Side-chain changes in a minibinder against a YqeY-like protein

The target is a YqeY-like protein.

Target sequence: MLIKQIKSDQEDARRAKAALTATLLTTLIGEAMMVAKNDQREAPTDDEVKEVIGRFVKGIRDTRAALEKAGTPADDPRLVTLEEERLVLVRYLPQQLTEAELTSIVTGILEADAKADMKSVMSALKGKYAGQYDGKLASTIVKKALGL

Starting binder sequence: QNVEDMTDEEKSALELAGFRAWMEAGVDMDELLDAAERSDDPERAIEDFLRAYGVPPELVEYFGMFVHAAMQ

Folding the sequences together gives this model.
């Protein structure tokens, strides 16, 4: 179970005095455990844990984007810390597809199904690659491939 | 803003902001969790610790819940 692995990693970080990791994982575990408690269960599922992690990663990405838009230099401690946080979290997630990989997958779906449309391609992506791509990027790639 | 009315995404963003604030304040998470584990009232011990480090009063109970849940 992913939650048990994260709890073990949090305990290791505390013993190692790795303050950023220990504190970040404590926050993550607390959020994930509350998801289960709100549904009257003892522990969150792996998918629920990954969903919480995904929300944290999105929040980190949005904060980074805002700082970069404001002209913050790449070596600013805030940007360094945001990258460290991201690296701790993404180890628990499936490997993300690149834009090139996603484009290749979409092209393959279209070659296999002459009747493919926006709905059927997005459904096929979700069925096999859920959680491995940005939904907005995928939608843009599919629209372009269909000539829309 | 009432925390209980927030979406899950808004709550996650708030928790990350809280995490950053207490990292900057030098909160020792190991010391916090050890103190809570020794207490007869762990939730109160967590809240008292967070108050001592200057966590905004409107957020103490909310963050305390998540630290306490992480101990379970």
């Amino acid at each position: 179970m992913l939650i048990k692995q994260i709890k073990s990693d949090q305990e290791d970080a505390r013993r190692a005095k790795a303050a950023l990791t220990a504190t970040l994982l404590t926050t993550l575990i607390g959020e994930a455990m509350m998801v289960a408690k709100n549904d009257q269960r003892e522990a969150p599922t792996d998918d629920e844990v990954k969903e919480v992690i995904g929300r944290f990663v999105k929040g980190i990405r949005d904060t980074r984007a805002a700082l970069e838009k404001a002209g913050t230099p790449a070596d600013d401690p805030r940007l360094v810390t945001l990258e460290e946080e991201r690296l701790v979290l993404v180890r628990y997630l499936p490997q993300q597809l690149t834009e090139a990989e996603l484009t290749s997958i979409v092209t393959g779906i279209l070659e296999a199904d002459a009747k493919a449309d926006m709905k059927s391609v997005m459904s096929a992506l979700k069925g096999k690659y859920a959680g491995q791509y940005d939904g907005k990027l995928a939608s843009t790639i599919v629209k372009k491939a269909l000539g829309l | 803003q009432n925390v209980e009315d927030m979406t899950d995404e808004e709550k996650s963003a708030l928790e990350l902001a809280g995490f950053r604030a207490w990292m900057e304040a030098g909160v020792d998470m190991d010391e916090l969790l050890d103190a809570a584990e020794r207490s007869d009232d762990p939730e109160r011990a967590i809240e008292d610790f967070l108050r001592a480090y200057g966590v905004p009063p409107e957020l103490v109970e909310y963050f305390g819940m998540f630290v306490h849940a992480a101990m379970q």

All structures and binding outcomes here are computed predictions, not measurements.

1. Relative to the starting design, p.Phe19Tyr makes a far better predicted binder. In the binder's first helix, Phe19 rests against target Thr23, Leu24 and Glu85. Tyrosine keeps those contacts, adds target Thr27 and hydrogen bonds to Glu85, while the backbone of binder Gln72 gains a hydrogen bond to target Lys7. A ring tipped with a hydroxyl seems well suited to a partly nonpolar patch with a carboxylate at its edge. This variant becomes the incumbent, the best design so far and the basis for the next step.

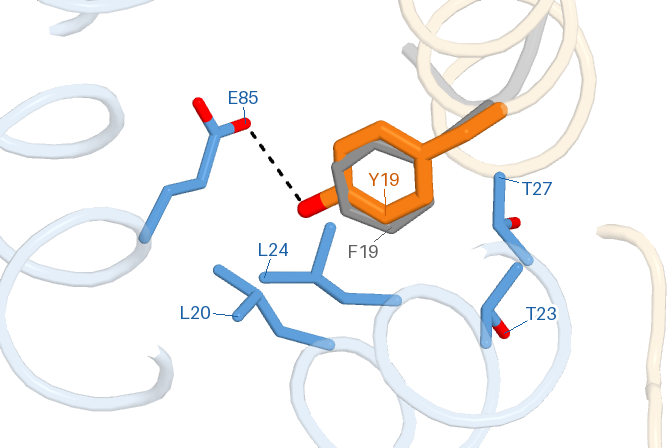
The p.Phe19Tyr mutation, with the old side chain in gray, the new one in orange, and target Leu20, Thr23, Leu24, Thr27 and Glu85 in blue. In every panel, a dashed line is a polar contact in that particular model; the discussion ignores those that don't recur across predictions.

2. The prediction for p.Glu15Lys places it far below the incumbent. Glu15, in the binder's first helix, sits against the like-charged target Glu31, and lysine turns that pairing into a salt bridge. Binder Ser12 loses its hydrogen bond to Glu31, while the fourth helix gains some packing. These contacts do not explain so large a drop, and the mutation is discarded.

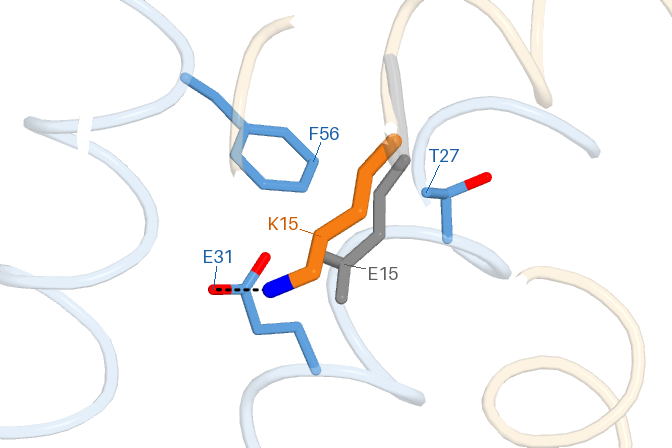
The site of p.Glu15Lys, with target Thr27, Glu31 and Phe56.

3. With p.Ala70Gly, the binder is expected to hold the target less avidly. Ala70, in the binder's fourth helix, fits against target Thr26 and Ile29, whereas glycine only grazes target Ile29 and Gly30. Losing the methyl group probably costs packing, and glycine also tends to loosen helices. Alanine stays.

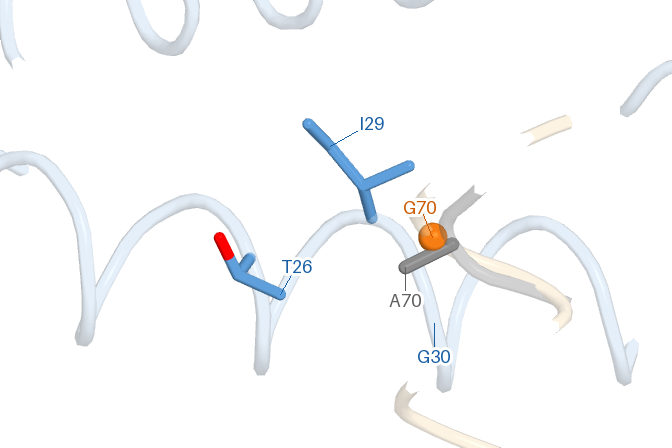
A view of p.Ala70Gly beside target Thr26, Ile29 and Gly30.

4. For p.Met23Leu/p.Glu37Ala, computed binding is lower. In the binder's first helix, Met23 spans target Ala19, Leu20 and Thr23, but leucine misses Thr23. In its second helix, alanine removes the salt bridge from Glu37 to target Arg14. Among other shifts, binder Asp34 also loses its bridge to Arg14, although binder Glu15 and Trp22 gain packing. Either shorter reach or lost charge pairing could be responsible, and neither mutation is kept.

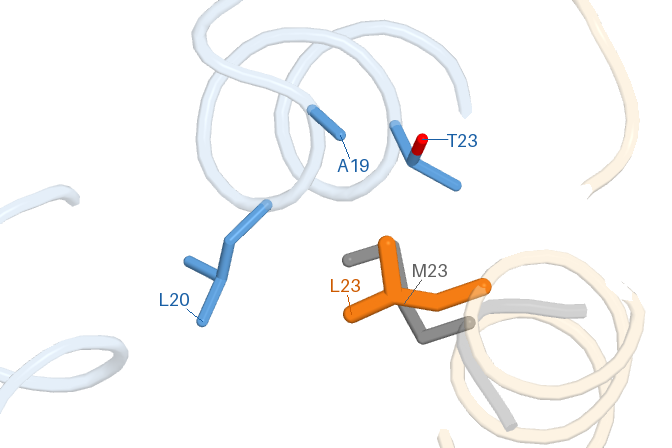
The p.Met23Leu mutation near target Ala19, Leu20 and Thr23.

5. When p.Trp22Met is modeled, the complex is stabilized. The bulky Trp22 of the binder's first helix only skims target Thr23 and Thr27, while methionine settles onto Thr23. Binder Glu15 gains contact with target Thr27 and Phe56, and binder Met29 with target Ala22, although polar links to target Lys7, Arg14 and Lys17 are lost. A flexible side chain may let the surfaces fit more closely. The mutation is carried forward.

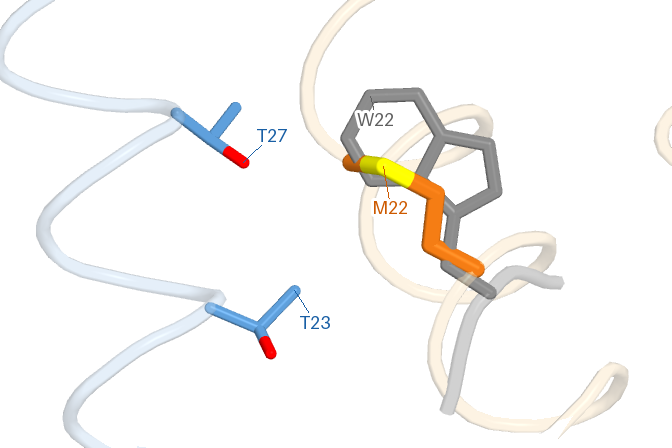
The site of p.Trp22Met, with target Thr23 and Thr27.

6. Carrying p.Ser12Gln, the design is predicted to be a weaker binder than the incumbent. Ser12, in the binder's first helix, hydrogen bonds to target Glu31 and Arg55. Glutamine keeps the bond to Arg55 and trades Glu31 for the backbone of target Val52, while binder Glu15 and Leu16 both come off target Phe56. Accommodating the longer polar side chain may disturb that packing, and serine is retained.

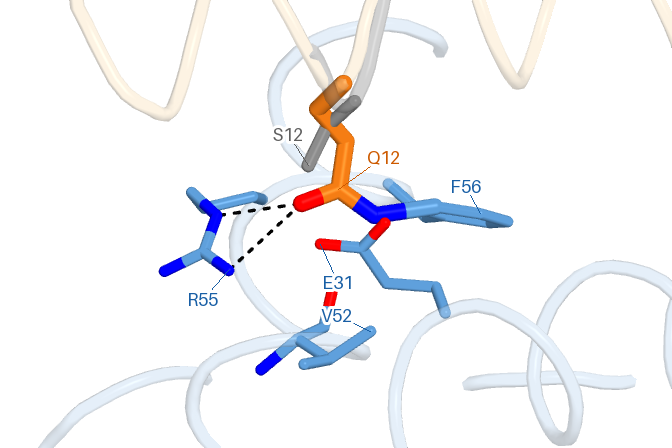
A view of p.Ser12Gln among target Glu31, Val52, Arg55 and Phe56.

7. Compared with the incumbent, p.Leu16Phe/p.Tyr19Ile makes a poorer predicted binder. In the binder's first helix, Phe16 keeps leucine's contacts with target Phe56 and Gly59 and adds Ile60 and Glu85. Binder Ile19 still meets target Thr23, Leu24 and Thr27 but gives up both packing and hydrogen bonding with Glu85, which also loses its salt bridge to binder Arg20. Fewer polar partners for Glu85 may contribute, but this step cannot separate the mutations. Both are dropped.

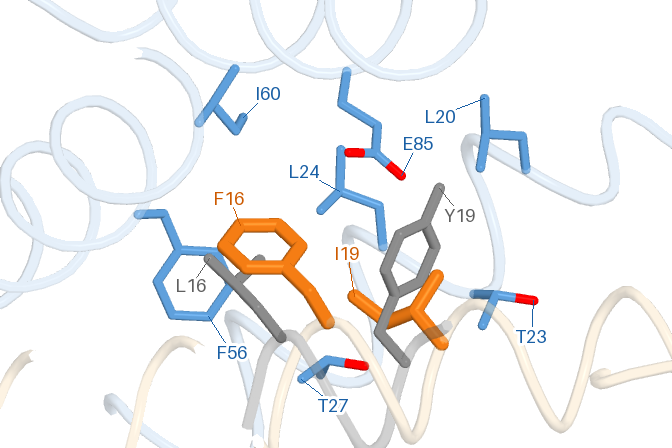
The p.Leu16Phe/p.Tyr19Ile pair, with target residues including Thr23, Leu24, Phe56, Ile60 and Glu85.

8. Modeling places p.Phe66Val above the incumbent. Phe66, in the binder's fourth helix, lies across target Gly30, Glu31 and Met34, and valine covers these plus Thr27. Binder Ser12 moves its hydrogen bonds to the backbone of target Arg55 and Gly59, and binder Glu15 gains a salt bridge to Arg55. A compact side chain may sit more easily against the target helix around Gly30. Valine joins the incumbent.

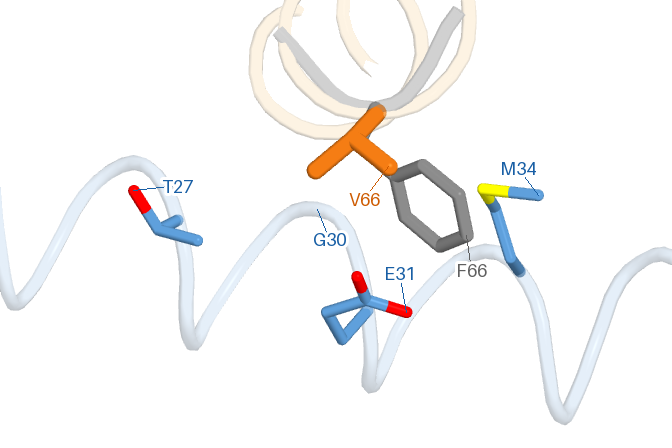
The p.Phe66Val mutation facing target Thr27, Gly30, Glu31 and Met34.

9. With p.Tyr19His/p.Ala69Phe, the design is expected to bind less avidly. Binder His19 preserves the hydrogen bond to target Glu85 but no longer packs against it or target Thr27. In the binder's fourth helix, Phe69 extends beyond alanine's contact with target Gly30 to reach Met34 and Lys37. The smaller ring at 19 or the added bulk at 69 could be the cost, and the incumbent stands.

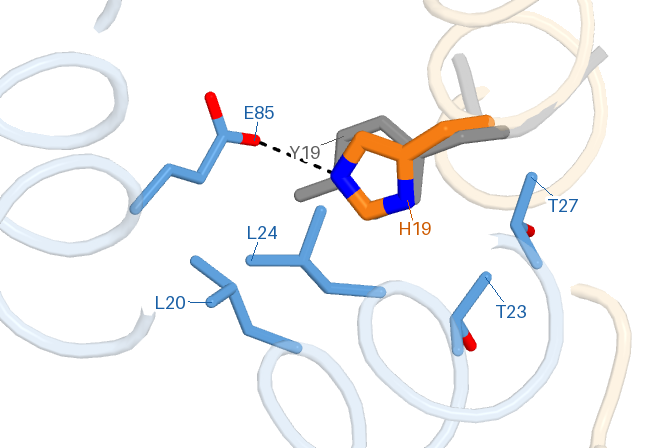
The site of p.Tyr19His, with target Leu20, Thr23, Leu24, Thr27 and Glu85.

10. For p.Glu15Ala/p.Phe63Met, predicted binding is higher. Binder Ala15 still touches target Glu31 and Phe56, without putting a negative charge beside Glu31. Target Arg55 loses its salt bridge to position 15 but gains one to binder Asp8. In the binder's fourth helix, both Phe63 and Met63 make only glancing contact with target Thr27. Relief of charge repulsion is a plausible reason, though neither mutation is tested alone. Both are carried forward.

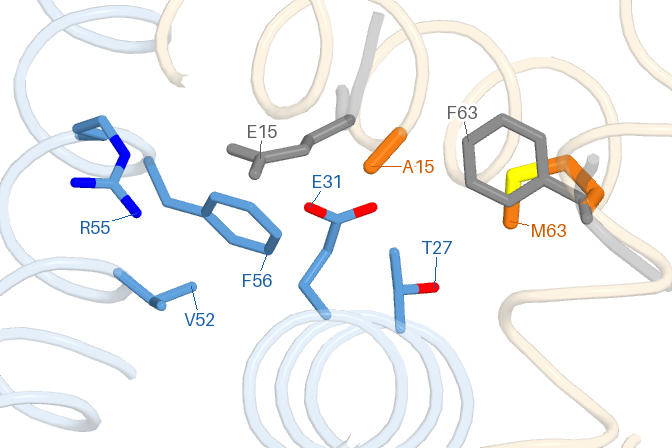
The p.Glu15Ala/p.Phe63Met pair, with target Thr27, Glu31, Val52, Arg55 and Phe56.

11. When p.Asp30Asn is modeled, the complex is essentially unaffected. Asp30, in the binder's second helix, forms salt bridges with target Arg14 and Lys17. Asparagine stays against Arg14 and hydrogen bonds to its side chain and backbone, which may make up for the missing charge. The incumbent keeps aspartate.

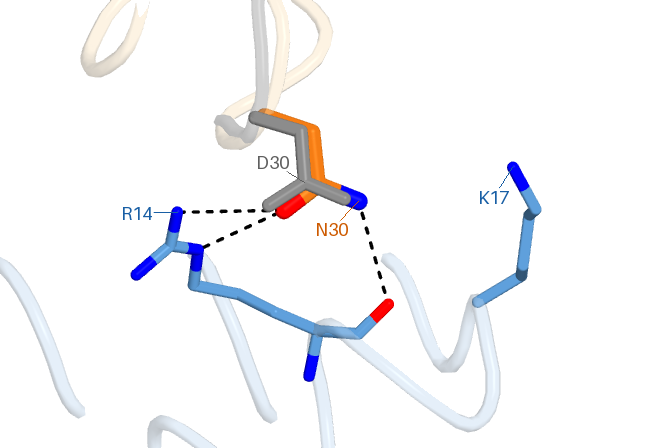
A view of p.Asp30Asn beside target Arg14 and Lys17.

12. Carrying p.Leu16Phe alone, the design is predicted to bind much like the incumbent. The ring keeps leucine's contact with target Phe56, loses Gly59 and adds Leu24, Ile60 and Glu85. This wider reach brings no clear benefit, so leucine stays. The result points to p.Tyr19Ile as the likelier liability in step 7, although the surrounding design has since changed.

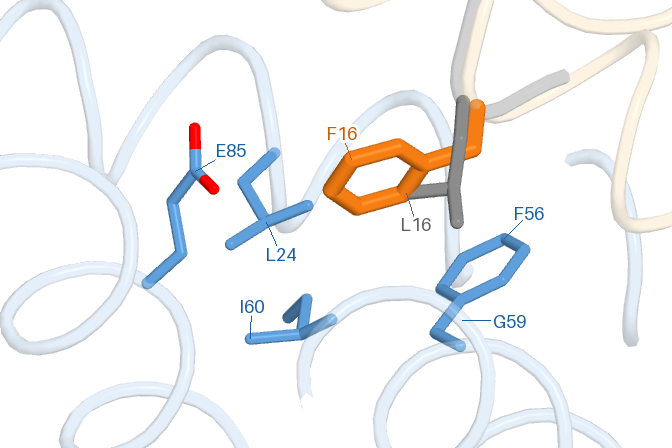
The p.Leu16Phe mutation among target Leu24, Phe56, Gly59, Ile60 and Glu85.

13. Relative to the incumbent, p.Lys11Arg makes an equivalent predicted binder. Lys11, in the binder's first helix, merely brushes target Glu31 and Asn38, and arginine brushes only Glu31. Exchanging one positive side chain for another probably matters little at the rim of the interface. The mutation is not kept.

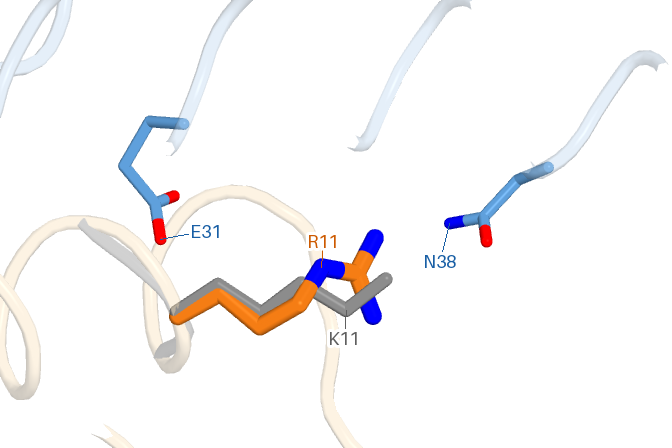
The site of p.Lys11Arg, with target Glu31 and Asn38.

14. The prediction for p.Leu16Val puts it about level with the incumbent. Valine holds on to target Phe56 but loses Gly59. Target Arg55 loses its salt bridge to binder Asp8 and gains packing from binder Ser12. Leucine remains, though it appears that nonpolar side chains of several sizes can serve here.

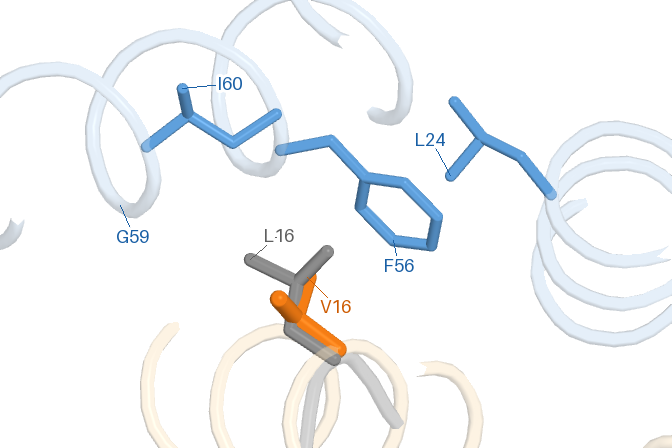
A view of p.Leu16Val near target Leu24, Phe56, Gly59 and Ile60.

15. With p.Glu9Tyr/p.Tyr19Leu, the design is expected to bind about as before. Position 9, in the binder's first helix, hardly engages target Arg55 with either side chain. Binder Leu19 keeps target Thr23 and Leu24 but loses Thr27 and Glu85, and binder Met23 slips off target Ala19. The contacts do not explain why these losses are tolerated, but the hydrogen bond to Glu85 is evidently not essential in every setting. Neither mutation is adopted.

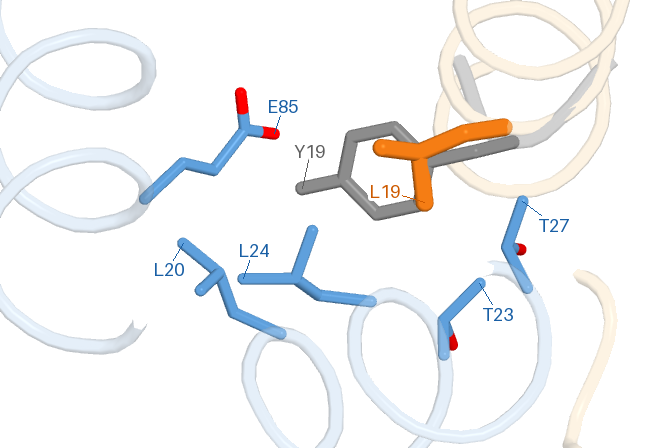
The p.Tyr19Leu mutation, with target Leu20, Thr23, Leu24, Thr27 and Glu85.

16. For p.Met63Leu, computed binding is steady. Binder Met63 only grazes target Thr27, and leucine makes no lasting contact, which suggests a peripheral position. Elsewhere, target Arg14 gains a salt bridge to binder Asp34 and loses packing from binder Asp30. Methionine stays.

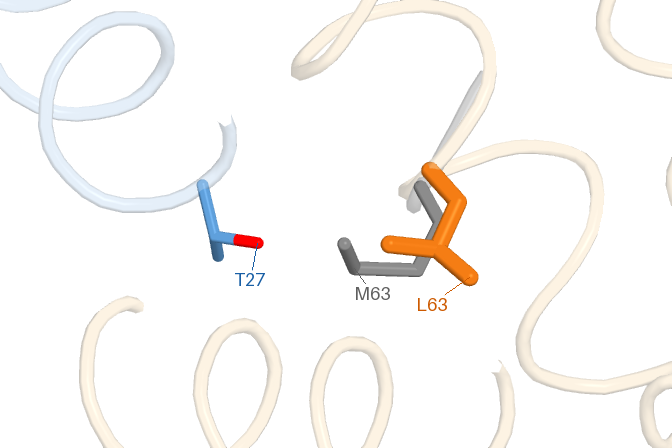
The site of p.Met63Leu, with target Thr27.

17. When p.Ser12Ile is modeled, the complex is about as stable as before. Isoleucine gives up serine's hydrogen bond to target Arg55 and lies against target Glu31, Arg55 and Phe56. Binder Ala15 loses contact with Phe56, as does binder Val66 with target Met34. The gains and losses may cancel, and serine is retained.

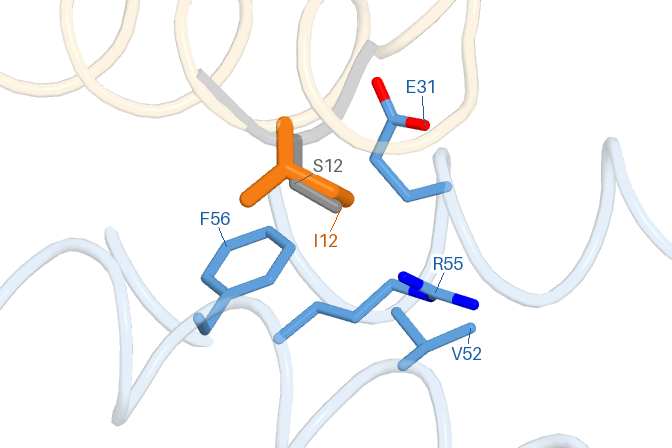
A view of p.Ser12Ile among target Glu31, Val52, Arg55 and Phe56.

The best design of the series is the incumbent from step 10, which carries p.Glu15Ala/p.Phe19Tyr/p.Trp22Met/p.Phe63Met/p.Phe66Val. It is predicted to bind far better than the starting design, and its interface is modeled with confidence.

Final binder sequence: QNVEDMTDEEKSALALAGYRAMMEAGVDMDELLDAAERSDDPERAIEDFLRAYGVPPELVEYMGMVVHAAMQ

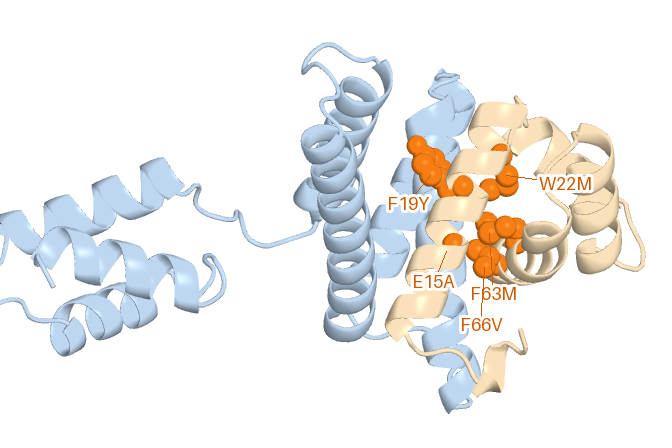
The whole final complex, with the target in pale blue, the binder in pale orange and the side chains that differ from the start as orange spheres.

Against this target, the predictions favor a first helix that lays mostly nonpolar side chains across target Thr23, Leu24 and Phe56. Tyrosine is the best-supported choice at binder position 19, where it combines packing with a hydrogen bond to target Glu85, although leucine holds level alongside p.Glu9Tyr. Methionine is preferred to tryptophan at binder position 22, and position 16 accepts leucine, valine or phenylalanine. At binder position 15, beside target Glu31, the favored design has a small, neutral alanine, tested only together with p.Phe63Met.

On the binder's fourth helix, the predictions favor compact nonpolar residues, with Val66 and Ala70 against the target stretch from Thr26 to Met34. The second helix supplies a polar partner for target Arg14, and either aspartate or asparagine serves at binder position 30. Binder positions 11 and 63 tolerate conservative swaps.

The binder residues to avoid, by these predictions, are lysine at 15 despite its salt bridge, glutamine at 12, phenylalanine at 19 or 66, and glycine at 70. Isoleucine or histidine at 19, leucine at 23, alanine at 37 and phenylalanine at 69 call for caution, though each appears only in a pair of mutations that lowers predicted binding.